# Side-chain swaps in a minibinder against an Actinomadura serine protease

The target is a serine protease from Actinomadura, or possibly one domain of it.

Target sequence: MRISRARARLFAGLMGMAAVACALPAHAEAQEKPVGVYLLTVTPDHGFAVTKRLRCRPDGGTHHAASRACDQLEAADGEIGRIPEQTGMCTLEMAPVRISAEGTWRGRPRHFARDYPNRCLAVRDTGGILFR

Starting binder sequence: MSKEDKEALEKFKAKNIKAIANSFFKYYKKYKSKISGSIKDVFKEFLEALTEFFLKNKGKEITDKDIDKLAEDFFKEKYGQ

A model of the two together, with the target as the first chain:
């Protein structure tokens, strides 16, 4: 015997029909969308650019320290220029690099690009993690 | 230069890496069209000027502003009109 369609699935049998309607299936769990997605690029003046992918919430991608990088971005509303600089020592090397990022944070575009006299200063100026 | 002076100079450089590198790089970019040598060779010459400046001013506080002026004067003298 075949009663019904989706709506009536709850009434598969006995004549005590009212109770069965309460057995609706649980909702499928909503699929989470990342809060942020970035392509992070380090381009030395002499050499090839290297790009890493960063995904935030859930944290992942090809970045070696995605969780810590995403913590810094979250505190800065996804704006790399607002991440506080990391204190500490660099070397006095003159080997210019460009660092850049393209991405989105909470649906808004995010862009960053800056030239530095060396990689150590580039890394520190952006919080010590993103471009390491 | 004495052993003492060498140690003090290296401490000074380590303490001021950001100011030294950023000021040099700022003025290097400004004069880049007039520079035919490599940035590393120009930086080596600048570090010689920095060493002279440090030795002349032992015992004085050297600020970021002093380092920036030194870099500006170095490029003006070498590549300016």
């Amino acid at each position: 015997m075949r009663i019904s369609r989706a709506r009536a699935r709850l009434f598969a049998g006995l004549m005590g029909m009212a109770a069965v309607a309460c057995a609706l299936p649980a909702h499928a769990e909503a699929q989470e969308k990342p809060v942020g997605v970035y392509l992070l690029t380090v381009t030395p003046d002499h050499g090839f650019a290297v790009t890493k992918r960063l995904r935030c919430r859930p944290d992942g991608g090809t970045h070696h320290a995605a969780s810590r990088a995403c913590d810094q971005l979250e505190a800065a509303d996804g704006e790399i220029g607002r991440i506080p600089e990391q204190t500490g020592m660099c070397t006095l090397e003159m080997a210019p690099v460009r660092i850049s990022a393209e991405g989105t944070w909470r649906g808004r575009p995010r862009h960053f690009a800056r030239d530095y006299p060396n990689r150590c200063l580039a890394v520190r100026d952006t919080g010590g993690i993103l471009f390491r | 230069m004495s052993k003492e002076d060498k140690e003090a100079l290296e401490k000074f450089k380590a303490k001021n890496i950001k100011a030294i590198a950023n000021s040099f790089f700022k003025y290097y970019k400004k004069y880049k069209s007039k520079i035919s040598g490599s940035i590393k060779d120009v930086f080596k010459e600048f570090l010689e000027a920095l060493t002279e400046f440090f030795l002349k001013n032992k015992g004085k506080e050297i600020t970021d502003k002093d380092i920036d002026k030194l870099a500006e004067d170095f490029f003006k003298e070498k590549y300016g009109q």

Every structure and every effect on binding described here comes from computation, not from an experiment.

## 1. I17T

Binder residue I17, in helix 1, rests against the target's loop residues C90, T91 and L92. With threonine there, predicted binding is stronger, and this variant becomes the incumbent, the best design so far.

T17 still touches C90 and L92 and adds a hydrogen bond to the C90 backbone. That bond is a tempting explanation, but threonine is also smaller than isoleucine while keeping its branched beta carbon, so it may simply fit better.

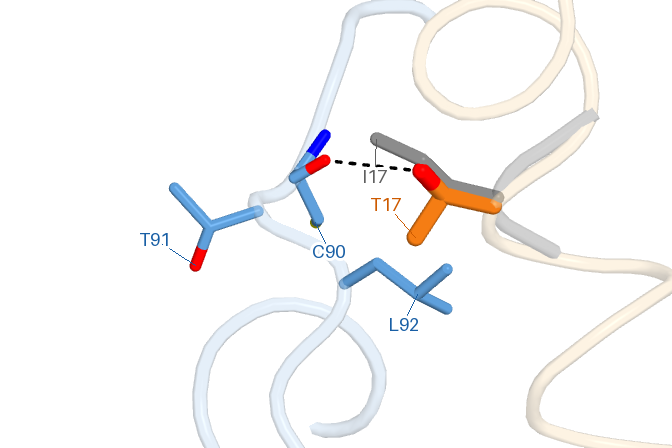
I17T beside target C90, T91 and L92, with the old side chain in gray, the new one in orange and target residues in blue. In every panel, a dashed line is a polar contact in that particular model; the text counts only contacts that most of the models share.

## 2. T17S/F43W/E52K

Binder T17 holds target C90 and L92. In helix 2, F43 lies against target L92 and M94, while E52 makes no lasting contact. The variant ranks far worse and is dropped.

The prediction finds no reliable placement for the binder, leaving no new contacts to interpret. Removing a methyl group, enlarging a ring and reversing a charge all at once makes it impossible to assign blame.

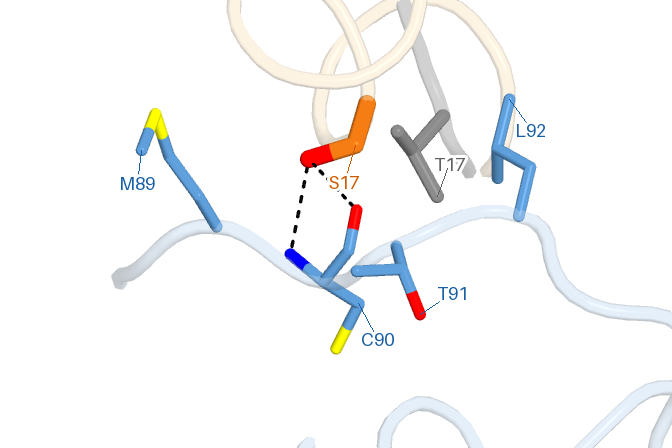
T17S with target M89, C90, T91 and L92.

## 3. F25Y

Binder F25, in helix 1, covers target P96, D115, Y116 and P117, where a strand meets neighboring loops. Tyrosine leaves predicted binding about the same, so F25 stays.

Y25 keeps these contacts and also reaches target M94. The ring common to both residues probably does the work, since aromatic faces sit well against prolines.

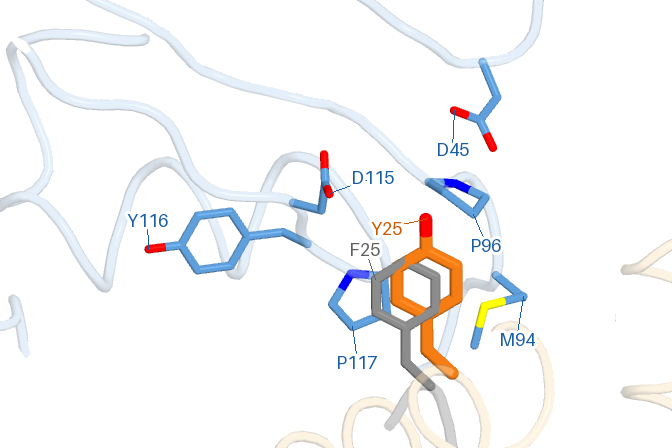
F25Y with target D45, M94, P96, D115, Y116 and P117.

## 4. T17L

Leucine replaces binder T17, which touches target C90 and L92 and hydrogen-bonds to the C90 backbone. The variant is predicted to bind more weakly, and the incumbent stands.

L17 loses the hydrogen bond but touches more of the target: C90, T91, L92 and L121. Like the original isoleucine, it may be too bulky for a spot so close to the loop.

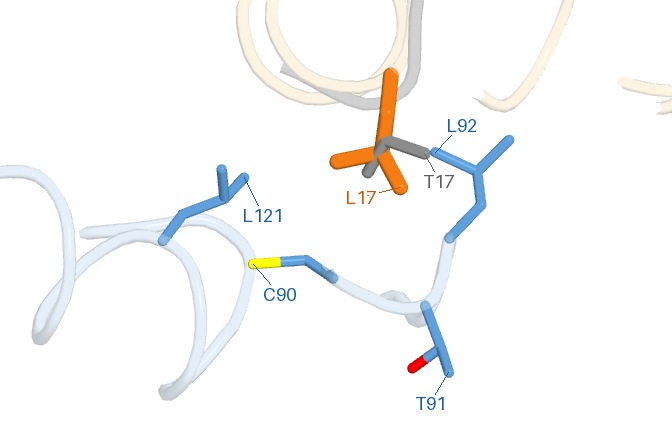
T17L with target C90, T91, L92 and L121.

## 5. A14W/T17S/F25V

All of these swaps fall in binder helix 1. A14 only grazes target M89, T17 meets C90 and L92, and F25 spans the patch around P96 and P117. Predicted binding is much weaker, and none is kept.

Again the binder has no dependable modelled position. Serine at 17 is common to both variants that behave this way, which is suggestive, but the bulky tryptophan or the loss of the F25 ring could also be responsible.

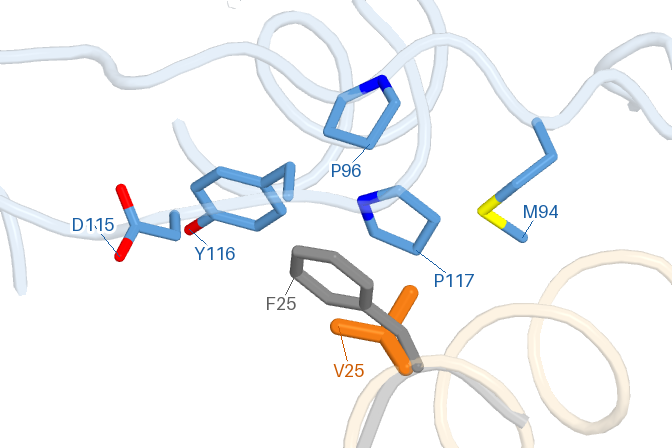
F25V, with the variant laid onto the earlier design's pose, near target M94, P96, D115, Y116 and P117.

## 6. N22M/F43W/F75I

Binder N22, in helix 1, brushes target P117 and L121. F43 sits against target L92 and M94, and F75, in helix 3, has no stable contact with the target. This variant is predicted to bind more tightly and takes over as the incumbent, with all three swaps.

M22 settles against target Y116 and P117, while I75 stays out of the interface. W43 keeps the L92 and M94 contacts and hydrogen-bonds to the L92 backbone, which its ring NH allows and phenylalanine cannot do. Binder K18 also gains a salt bridge to target D125. No single swap can be credited, but W43 is evidently tolerated in this setting despite its presence in variant 2.

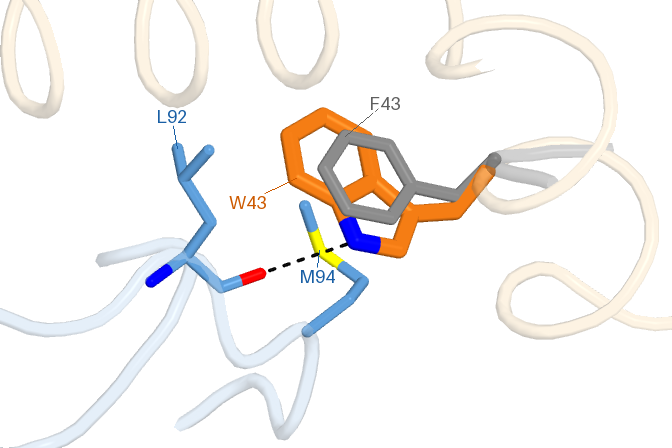
F43W with target L92 and M94.

## 7. K18I/A21S/F25Y

In binder helix 1, K18 forms salt bridges with target E85 and D125 and leans on L121. A21 touches target P117, and F25 covers P96, D115, Y116 and P117. The variant ranks far worse, so the incumbent is unchanged.

I18 retains L121 but cannot form salt bridges. S21 still touches P117, while Y25 loses P117 and hydrogen-bonds to target D45. Because F25Y alone was neutral in an earlier design, suspicion falls on the lost charge pairing or on placing a polar serine against a nonpolar surface. This variant cannot separate them.

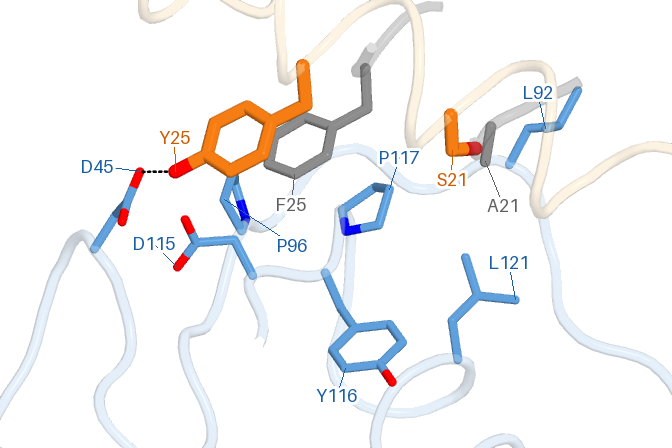
F25Y and A21S with target D45, L92, P96, D115, Y116, P117 and L121.

## 8. T17V

Valine replaces binder T17, whose contacts are target C90 and L92, including the backbone hydrogen bond. The ranking is essentially unchanged, and threonine is retained.

V17 touches C90, T91, L92 and L121 with no hydrogen bond. Valine has nearly the shape of threonine but no hydroxyl, so the comparison suggests that compact size matters more here than the bond.

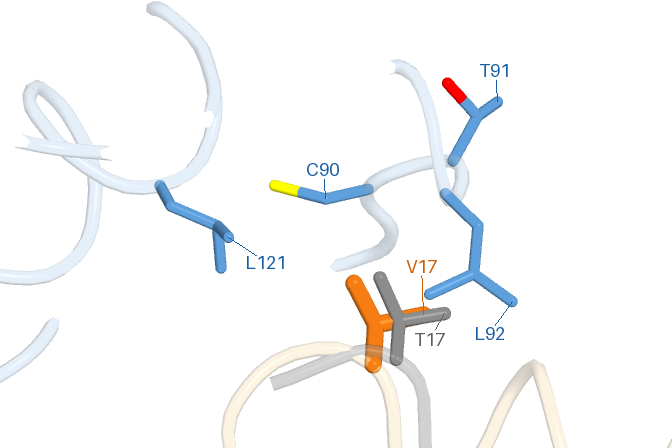
T17V with target C90, T91, L92 and L121.

## 9. K40R

Binder K40, in helix 2, makes only glancing contact with target M94. With arginine, predicted binding is about level with the incumbent's, and the swap is not adopted.

R40 hydrogen-bonds to the M94 backbone. A bond at the edge of an interface competes with water and restrains a flexible side chain, which may cancel its benefit.

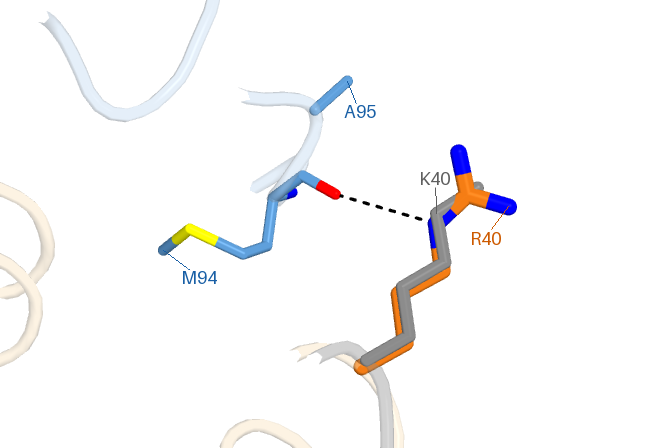
K40R with target M94 and A95.

## 10. A21F

Binder A21 presents just a methyl group to target P117. Phenylalanine in its place is predicted to bind far worse, and alanine stays.

F21 touches target T91, L92, E93, M94, P117, N118 and L121, and binder M22 picks up L121. So much contact with such a poor result suggests crowding: the rigid ring may be too large for the space between the target's loops.

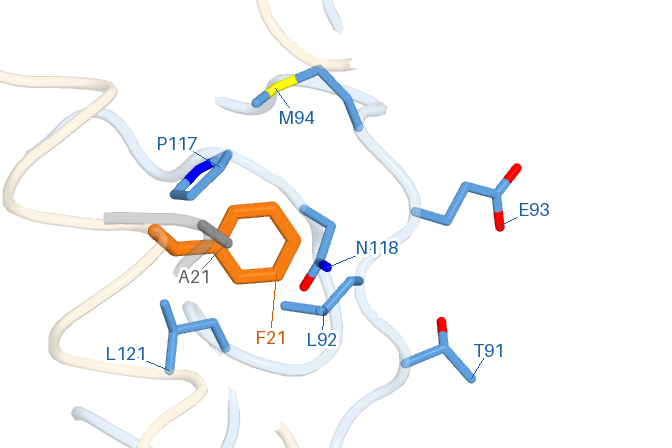
A21F with target T91, L92, E93, M94, P117, N118 and L121.

## 11. T17K

Binder T17, lying against target C90 and L92, becomes lysine. Predicted binding is much weaker, and the incumbent holds.

K17 makes the same contacts, even the hydrogen bond to the C90 backbone, so they do not explain the drop. Plausibly a long, charged side chain is costly to accommodate where compact threonine and valine fit.

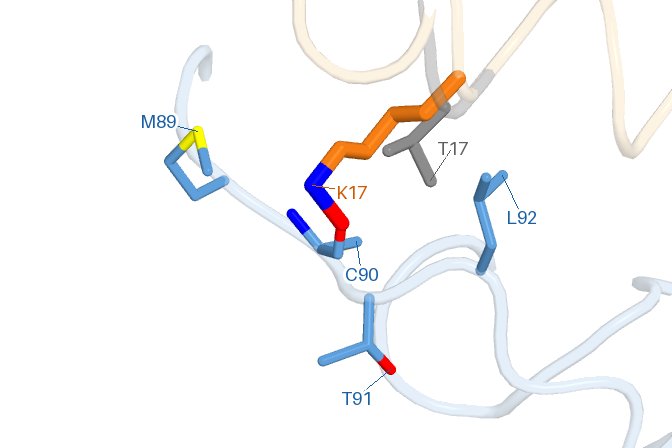
T17K with target M89, C90, T91 and L92.

## 12. M22E

Binder M22 rests on target Y116 and P117. The glutamate variant ranks about the same, so methionine remains.

E22 keeps only P117, and binder F25 gains target M94. Both the salt bridge from binder K18 to target D125 and the W43 hydrogen bond disappear. Position 22 therefore seems permissive, and neither of those polar contacts, which arrived with variant 6, looks essential.

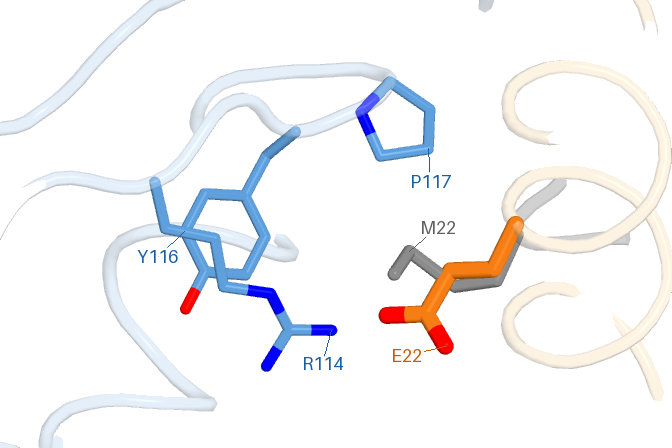
M22E with target R114, Y116 and P117.

## 13. F25S

Serine replaces the ring of binder F25, which lies across target P96, D115, Y116 and P117. The variant is predicted to bind far more weakly and is discarded.

S25 scarcely reaches P117, and a contact gained between binder I39 and target P96 does not compensate. Given that tyrosine was tolerated on its own, this patch appears to need a broad aromatic surface.

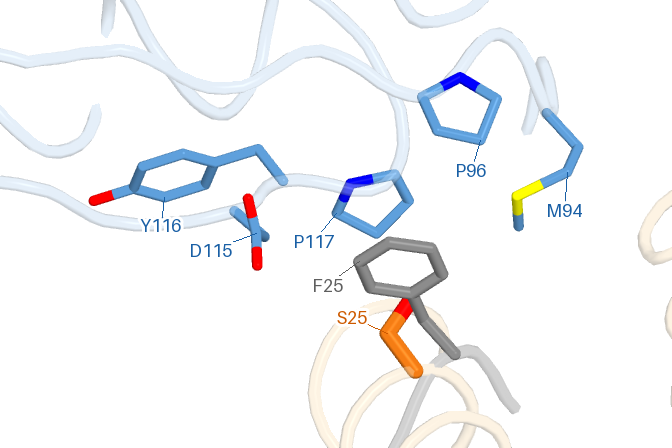
F25S with target M94, P96, D115, Y116 and P117.

## 14. A21L

Binder A21, whose contact is target P117, becomes leucine. Predicted binding is stronger, making this variant the new incumbent.

L21 reaches target L92 and L121 as well as P117, and binder M22 gains L121. Leucine probably fills a nonpolar hollow that alanine leaves partly empty, without the crowding suspected for phenylalanine.

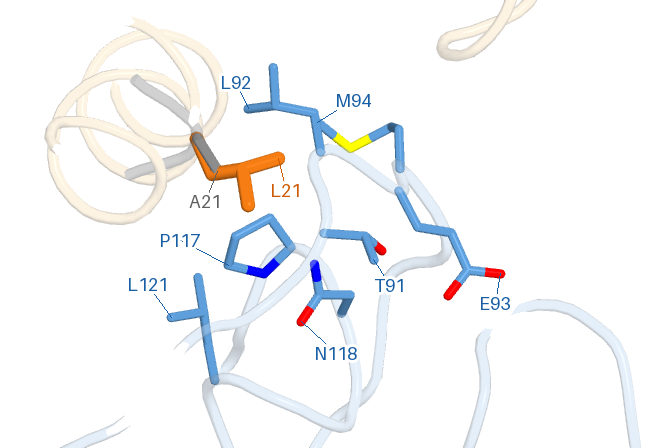
A21L with target T91, L92, E93, M94, P117, N118 and L121.

## 15. L21I

Binder L21 nestles among target L92, P117 and L121. Isoleucine makes no real difference to the ranking, and leucine is kept.

I21 trades L121 for M94, which binder K40 now touches too. The two isomers have the same volume, suggesting that size and nonpolar character count for more here than the position of the branch.

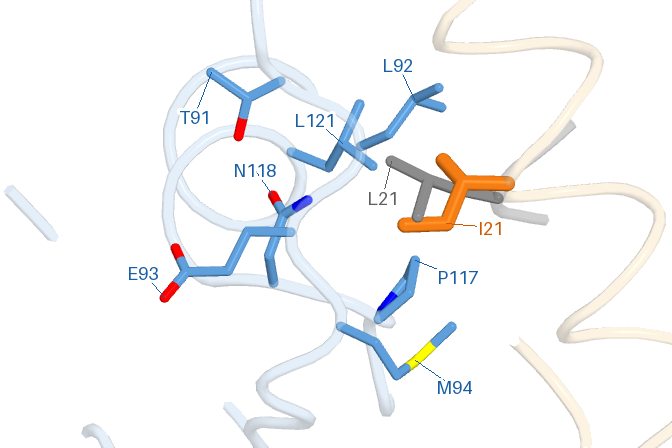
L21I with target T91, L92, E93, M94, P117, N118 and L121.

## 16. M22F

In the incumbent, binder M22 touches target P117 and L121. With phenylalanine, predicted binding is much the same, and methionine stays.

F22 adds target Y116, while binder K18 loses L121 and W43 loses its hydrogen bond. Methionine, glutamate and phenylalanine all fare similarly, as would be expected of a partly exposed position.

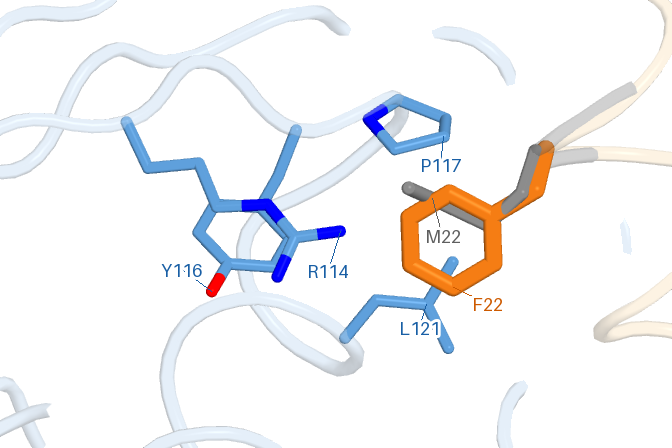
M22F with target R114, Y116, P117 and L121.

## The final design

The best design overall is variant 14, carrying I17T/A21L/N22M/F43W/F75I. It ranks far better than the starting binder, and its interface is predicted with confidence.

Final binder sequence: MSKEDKEALEKFKAKNTKAILMSFFKYYKKYKSKISGSIKDVWKEFLEALTEFFLKNKGKEITDKDIDKLAEDFIKEKYGQ

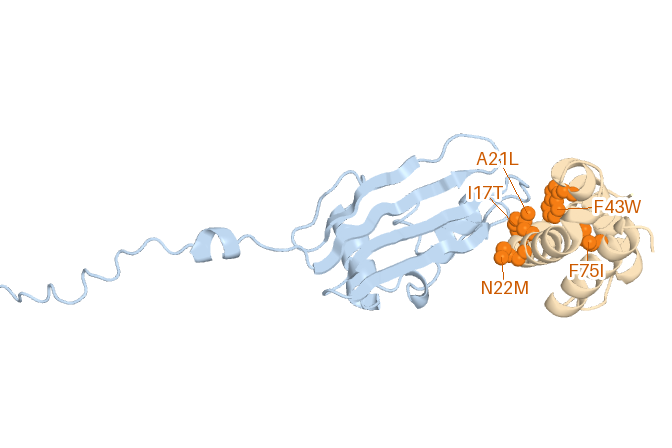
The whole final complex, with the target in pale blue, the binder in pale orange and the side chains that differ from the start as orange spheres.

## What this target wants

The predictions favor a mostly nonpolar face, built from binder helices 1 and 2, over the target's C90 to P96 loop and the surface around P117 and L121. The clearest preferences lie in helix 1. Position 17 suits a compact, beta-branched residue, threonine or valine, against target C90 and L92. Its hydrogen bond appears optional and is absent from the final model. Position 21 suits a mid-sized aliphatic residue, leucine or isoleucine, between target L92 and P117. Position 25 suits an aromatic ring over target P96 and D115 to P117.

Around these, binder K13 and I20 touch target L92, F24 and I39 touch M94, and W43 touches both. Binder K18 pairs with target E85 and D125, and K29 with D115. None of these positions was changed alone, so their individual value is uncertain. Positions 22 and 40 accept the alternatives tried.

The predictions disfavor larger or charged residues at 17, a bulky ring at 21 and a small polar residue at 25. Serine at 17 and loss of the K18 charge also deserve caution, though both appear only alongside other swaps. Throughout, a side chain's fit to the available space is a better guide to predicted binding than the number of contacts it makes.